The target is a co-chaperone DjlA N-terminal domain-containing protein from unclassified Bacteroidota.

Target sequence: MNFKDYYTAIGRLVYAIAKADGSIQTEESAKIFHFVISQIVNLEKDSGGTGKNALEAFNTEREFHRLKKMNATVQEAYNGFVDFLDKNKQHFDGKMKKTCLDIMEKVAMAYNGVEDPEKAIIDKVKEKINSI

Starting nanobody, numbered sequentially rather than by an antibody scheme: QVQLQESGGGLVQPGGSLRLSCSASGSNIIVIRMGWYRQALGKQRELVANISHSGFTEYIDSVKGRFTISRDNAKNMVYLQMNSLKPEDTAVYFCNAFVLYSGSGLYAEQYWGQGTQVTVSS

All structures and binding outcomes here are computed predictions, not measurements.

## Mutant 1

Does mutating the binder's isoleucine 32 to phenylalanine, arginine 33 to phenylalanine and histidine 53 to isoleucine give a design that outperforms the starting nanobody?

Result: Yes, it is predicted to bind better and becomes the running best.

In the binder's CDR1 loop, Arg33 forms a salt bridge with target Glu61. Phenylalanine gives that up but lies against target Phe33, His34, Ile37 and Glu61, a partly nonpolar helical surface that plausibly suits a ring. Binder Ser52 gains a hydrogen bond to that glutamate. The new Phe32 keeps contact with target Ile37, while both it and Ile53 in CDR2 engage target Phe58 less than before. No single mutation can take the credit.

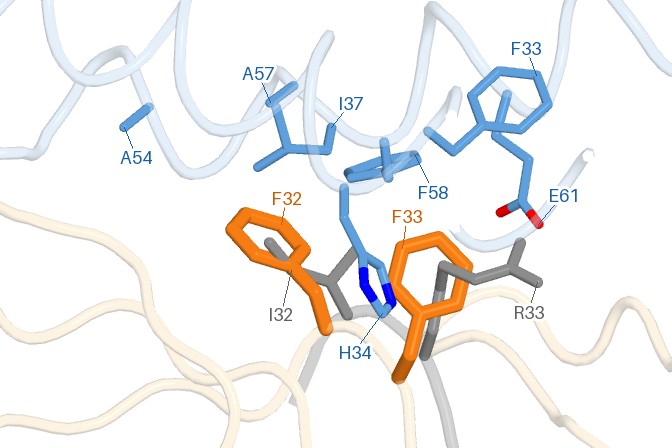
Arginine 33 and isoleucine 32 to phenylalanine near target Phe33, Ile37, Phe58 and Glu61, with old side chains gray, new ones orange and target residues blue. Dashes in these pictures mark polar contacts in a single prediction; the description keeps to bonds found in a majority of the models.

## Mutant 2

Would glutamine 110 to serine make a stronger or a weaker candidate?

Result: Neither; predicted binding is about equivalent, and Gln110 stays.

This CDR3 glutamine rests against target His34, which the shorter serine hardly reaches. The contact appears to contribute little.

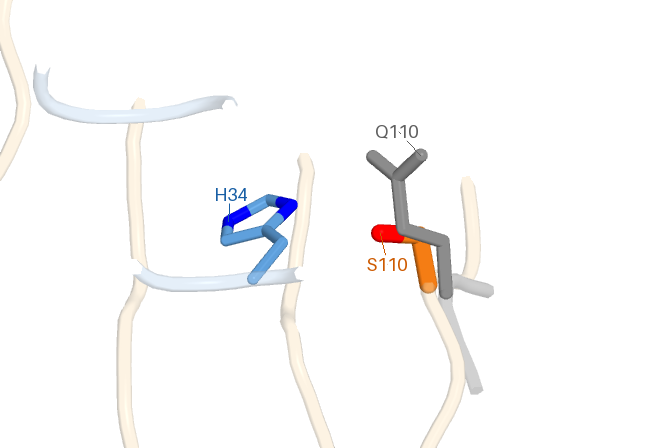
Glutamine 110 to serine beside target His34.

## Mutant 3

Is isoleucine 53 to valine, together with phenylalanine 56 to leucine, deleterious to binding?

Result: Yes, the pair is predicted to be deleterious and is dropped.

Both CDR2 side chains shrink. Position 53 only grazes the target either way, but Phe56 spans target Glu61, Arg62 and His65, and leucine retains only the histidine. Losing the broad ring may outweigh a new contact between binder Leu100 and target Leu55, though the valine could also matter.

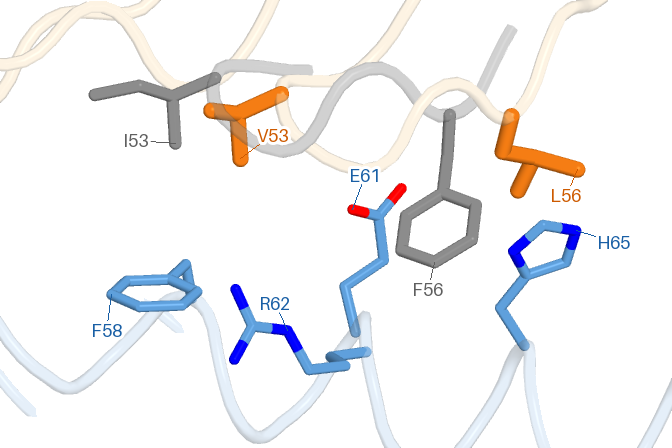
Phenylalanine 56 to leucine and isoleucine 53 to valine, with target Phe58, Glu61, Arg62 and His65.

## Mutant 4

Does the mutant with phenylalanine 98 to leucine and leucine 100 to tyrosine outperform the running best?

Result: No, it is predicted to underperform by a wide margin, so neither mutation is kept.

Both CDR3 positions keep their target partners: His34 and Ile37 for 98, Val41 and Ala54 for 100. Further along, however, binder Leu106 loses target Val41, Glu44 and Gly51. The altered shapes may displace the loop, a cost that new contacts from binder Phe32 and Ser54 apparently cannot repay.

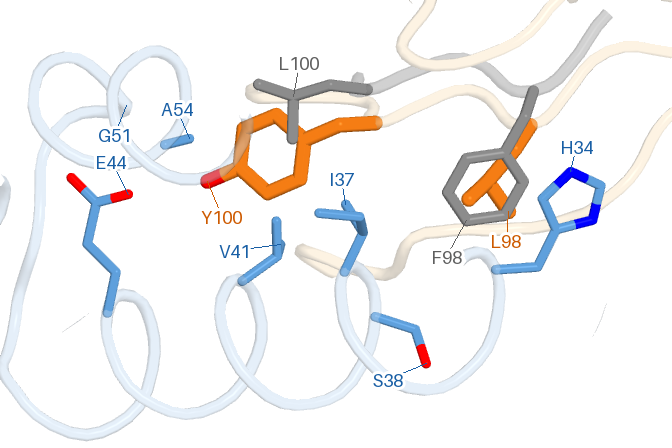
Leucine 100 to tyrosine and phenylalanine 98 to leucine, with target His34, Ile37, Val41 and Ala54.

## Mutant 5

Would leucine 106 to glycine strengthen or weaken the candidate?

Result: Weaken it greatly, according to the prediction. The running best stands.

Leu106 in CDR3 nestles among target Val41, Glu44, Lys45 and Gly51, where a helix gives way to a loop. Glycine has no side chain to cover the valine or the carbon stems of the charged residues, and binder Gln110 also loses target His34. Filling this niche seems important.

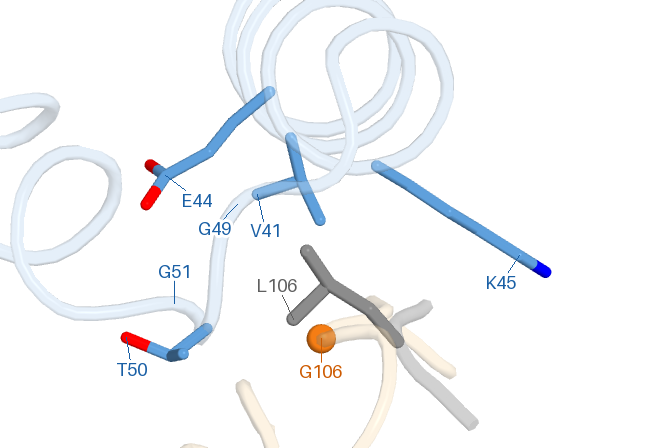
Leucine 106 to glycine among target Val41, Glu44, Lys45 and Gly51.

## Mutant 6

Is it deleterious to combine glutamate 58 to glycine, asparagine 96 to serine and leucine 106 to serine?

Result: Yes, modelled binding is worse, and all three are discarded.

Small, polar Ser106 merely skims the niche that leucine fills. Gly58 in CDR2 loses most of its contact with target Thr26, Ser96 in CDR3 gives up a faint touch on target His34, and binder Gln110 leaves that histidine too. The loss at 106 echoes the previous mutant, but its share cannot be separated out.

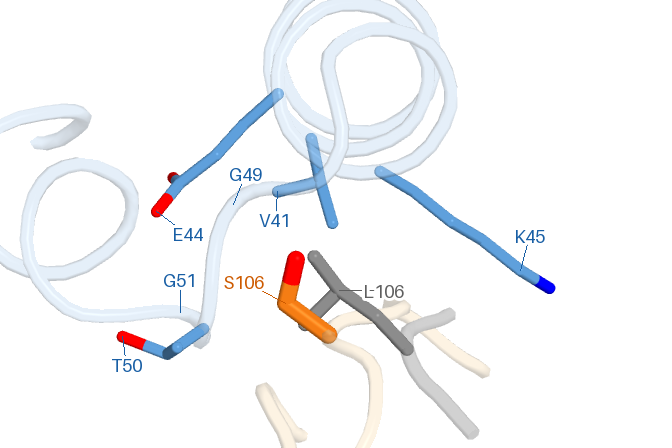
Leucine 106 to serine, with target Val41, Glu44, Lys45, Thr50 and Gly51.

## Mutant 7

Is it fair to say that serine 102 to leucine plus leucine 106 to phenylalanine outperforms the running best?

Result: Yes, the pair outperforms it in the prediction, and both mutations carry forward.

Phe106 keeps leucine's partners, extends to target Gly49 and Thr50, and hydrogen-bonds through its own backbone to target Lys45. The flat ring probably fills the niche more fully. Also in CDR3, Leu102 trades serine's light touch on target Thr50 for packing against Gly51 and Leu55, while binder Leu100 shifts from target Val41 to Leu55. Either mutation could be responsible for the gain.

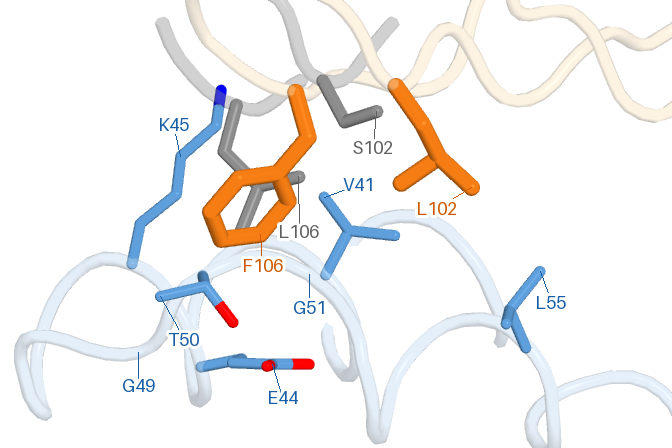
Leucine 106 to phenylalanine and serine 102 to leucine, with target Val41, Lys45, Gly49, Thr50, Gly51 and Leu55.

## Mutant 8

Would leucine 102 to valine give a stronger or a weaker binder?

Result: Stronger, the prediction suggests, making this the new running best.

Valine stays against target Gly51 but no longer reaches Leu55, so the contacts do not explain the improvement. Perhaps a compact, beta-branched side chain suits the loop's conformation better.

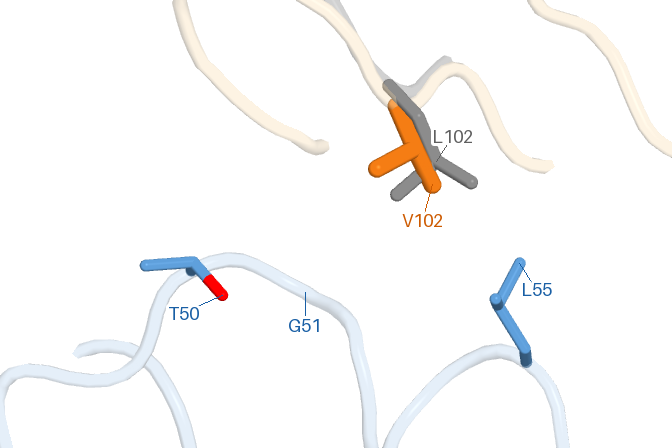
Leucine 102 to valine near target Thr50, Gly51 and Leu55.

## Mutant 9

Is phenylalanine 106 to leucine deleterious?

Result: Yes, computed binding declines, so Phe106 remains.

Leucine loses target Gly49 and Thr50 and the backbone hydrogen bond to Lys45, and binder Leu100 comes away from target Leu55. This reversal isolates the value of phenylalanine, which likely comes from its reach into the target's loop.

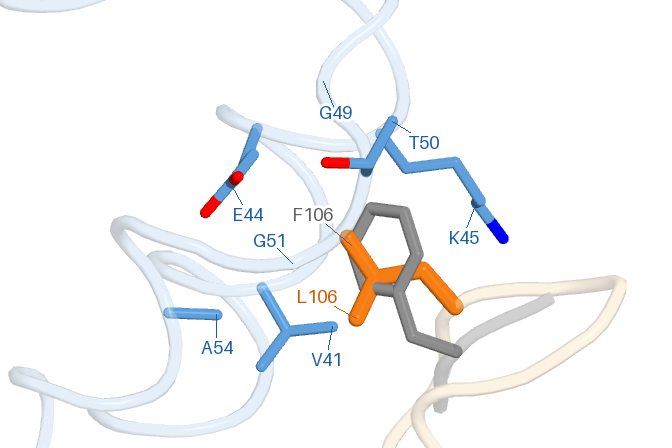
Phenylalanine 106 to leucine, with target Val41, Lys45, Gly49 and Thr50.

## Mutant 10

Does the serine 52 to alanine mutant outperform the running best?

Result: No, predicted performance is on par, and Ser52 is retained.

Removing this CDR2 hydroxyl removes a hydrogen bond to target Glu61. Such a bond may bring little net benefit when water can satisfy both partners instead.

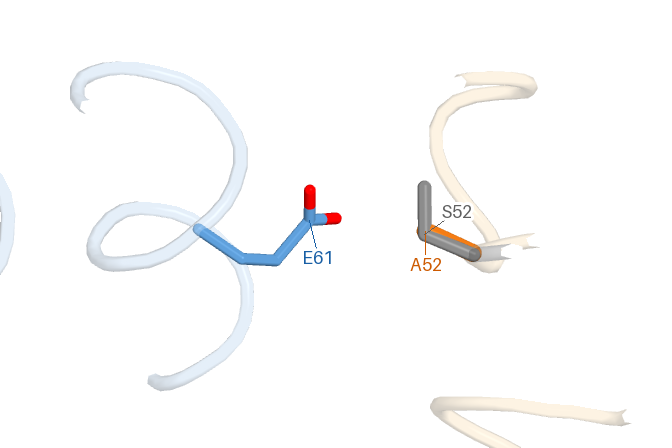
Serine 52 to alanine beside target Glu61.

## Mutant 11

Would the candidate be stronger or weaker with tyrosine 107 to valine?

Result: Neither; it seems equivalent in the prediction, and the running best is unchanged.

Either CDR3 residue only brushes target Val41 and Lys45. Unlike its neighbour at 106, this position appears not to need a ring.

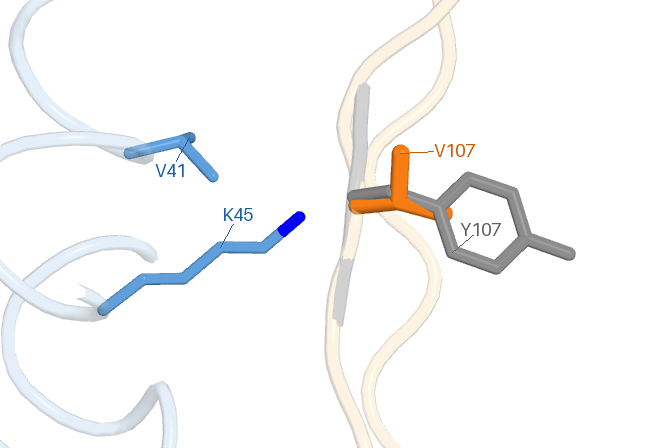
Tyrosine 107 to valine near target Val41 and Lys45.

## Mutant 12

Is phenylalanine 106 to tyrosine deleterious to binding?

Result: Yes, it is predicted to be severely deleterious and is not adopted.

Tyrosine keeps phenylalanine's contacts and adds hydrogen bonds to the backbone of target Glu44, Lys45 and Gly49, while binder Val102 loses target Gly51. That alone hardly explains so large a drop. Stripping water from the hydroxyl and fitting it into a snug niche may cost more than the new bonds return.

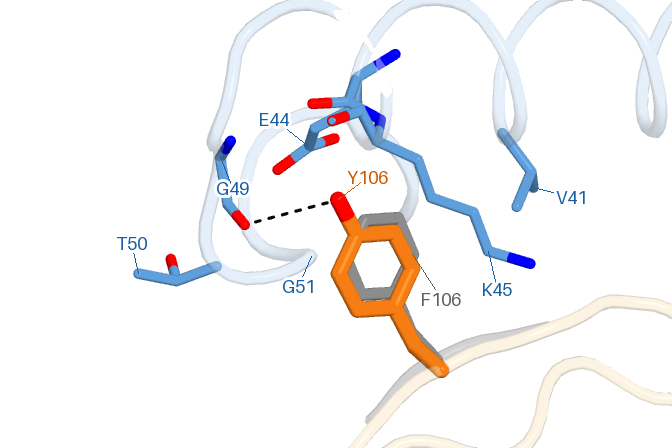
Phenylalanine 106 to tyrosine among target Glu44, Lys45, Gly49 and Gly51.

## Mutant 13

Do phenylalanine 56 to leucine, valine 102 to leucine and tyrosine 107 to arginine together outperform the running best?

Result: No, predicted binding falls far short, and none is kept.

Leu56 still meets target His65, Leu102 contacts target Leu55 in place of Gly51, and Arg107 stays peripheral. Leucine at 102 is already known to fare worse than valine in these predictions. Arginine may add a penalty by bringing positive charge near target Lys45, but the contacts leave the size of the loss unexplained.

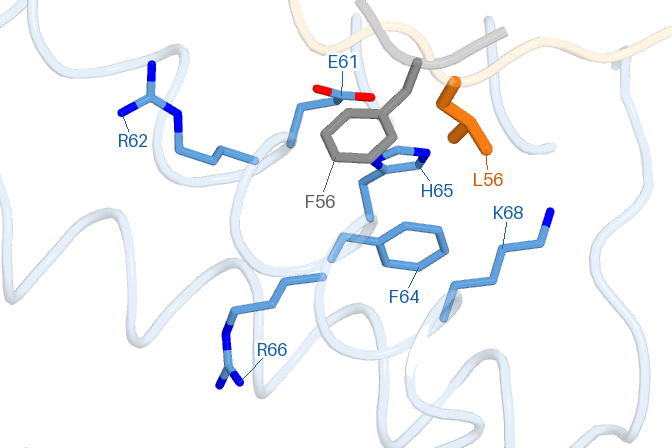
Phenylalanine 56 to leucine, with target Glu61, Arg62, His65 and Lys68.

## Mutant 14

Would isoleucine 30 to valine with tyrosine 107 to arginine be a stronger or a weaker candidate?

Result: Weaker, as modelled, so the running best holds.

Shortening Ile30 in CDR1 loosens its hydrophobic contact with target Leu55. Arg107, like tyrosine, only grazes target Val41 and Lys45. Since valine is tolerated at 107, any harm there more likely comes from the charge than from losing the ring. Either mutation, or both, could be at fault.

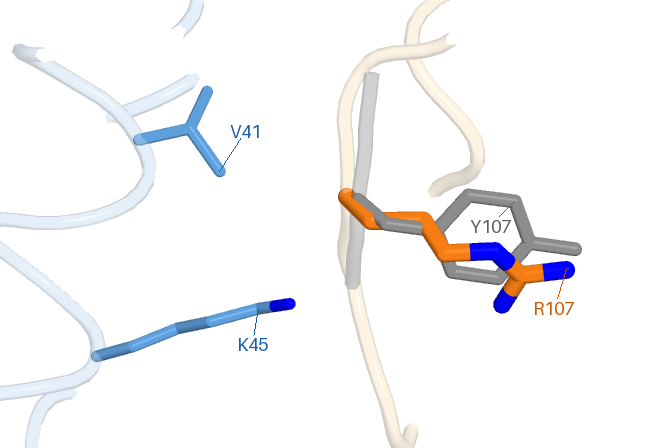
Tyrosine 107 to arginine near target Val41 and Lys45.

## Mutant 15

Is pairing phenylalanine 56 to leucine with phenylalanine 106 to leucine deleterious?

Result: Yes, binding is expected to weaken, and both phenylalanines stay.

Leu56 preserves the contact with target His65, whereas Leu106 again loses target Gly49, Thr50 and the hydrogen bond to Lys45. The mutation at 106 is unfavorable by itself and could account for the outcome, leaving the effect at 56 uncertain.

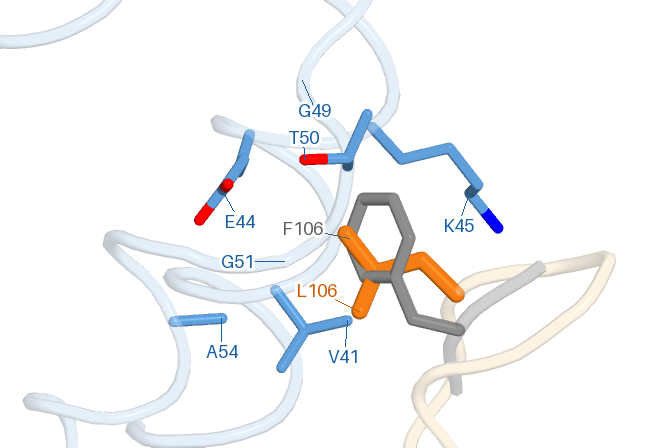
Phenylalanine 106 to leucine beside target Lys45, Gly49, Thr50 and Gly51.

## Mutant 16

Does serine 54 to tyrosine improve on the running best?

Result: No, it is predicted to underperform, and Ser54 is kept.

This CDR2 serine hydrogen-bonds to target Glu61. Tyrosine instead leans on target Phe58 and Arg62 and hydrogen-bonds to the arginine. The wider contact does not help, possibly because the glutamate bond matters more or the bulky ring strains the loop.

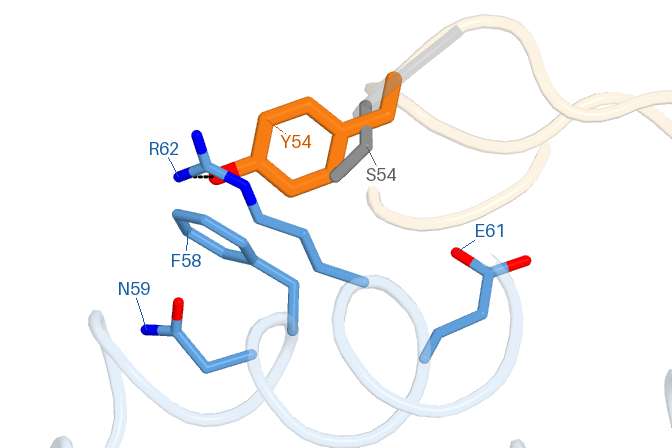
Serine 54 to tyrosine, with target Phe58, Asn59, Glu61 and Arg62.

## Mutant 17

Would phenylalanine 98 to tyrosine, phenylalanine 106 to valine and tyrosine 107 to tryptophan make a stronger or a weaker candidate?

Result: Much weaker, by prediction, and the mutations are set aside.

Tyr98 keeps target His34 and Ile37 and adds a hydrogen bond to the histidine's backbone, while Trp107 remains at the margin. Val106 holds target Val41, Gly51 and the bond to Lys45, but no longer packs against Glu44, Lys45, Gly49 or Thr50. An underfilled niche is a likely cause, though the other mutations may contribute.

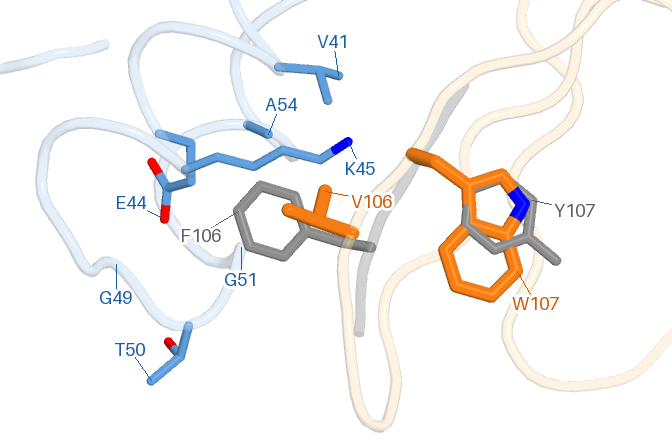
Phenylalanine 106 to valine and tyrosine 107 to tryptophan, with target Val41, Glu44, Lys45 and Gly51.

## Which design is best overall?

Mutant 8 is the best, predicted to bind far better than the start. It differs from it by Phe32, Phe33, Ile53, Val102 and Phe106.

Final sequence: QVQLQESGGGLVQPGGSLRLSCSASGSNIIVFFMGWYRQALGKQRELVANISISGFTEYIDSVKGRFTISRDNAKNMVYLQMNSLKPEDTAVYFCNAFVLYVGSGFYAEQYWGQGTQVTVSS

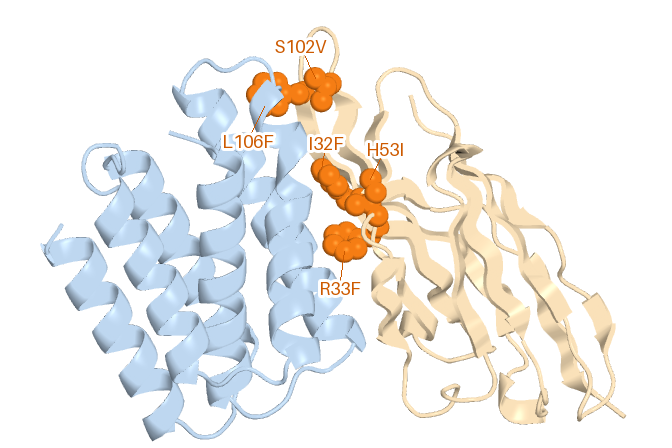
The final complex, with the target pale blue, the binder pale orange and side chains that differ from the start as orange spheres.

## What does this target want from a binder?

The predictions most clearly favor phenylalanine at binder position 106, between target Val41, Glu44, Lys45 and the loop from Gly49 to Gly51. Nearby, they prefer valine to leucine at 102, and favor keeping Phe98 and Leu100 together.

They also favor binder Phe32, Phe33 and Ile53 as a group, covering the helical face around target Phe33, Ile37 and Phe58, and a small hydrogen-bonding serine at 54 beside target Glu61. Binder Ile30 against target Leu55 and binder Phe56 against target His65 look worth keeping, though the evidence comes only from combined mutations.

Binder positions 52, 107 and 110 each tolerate a smaller residue. The predictions argue against shrinking 106, against tyrosine at 106 or 54 despite the added contacts, and more tentatively against positive charge at 107.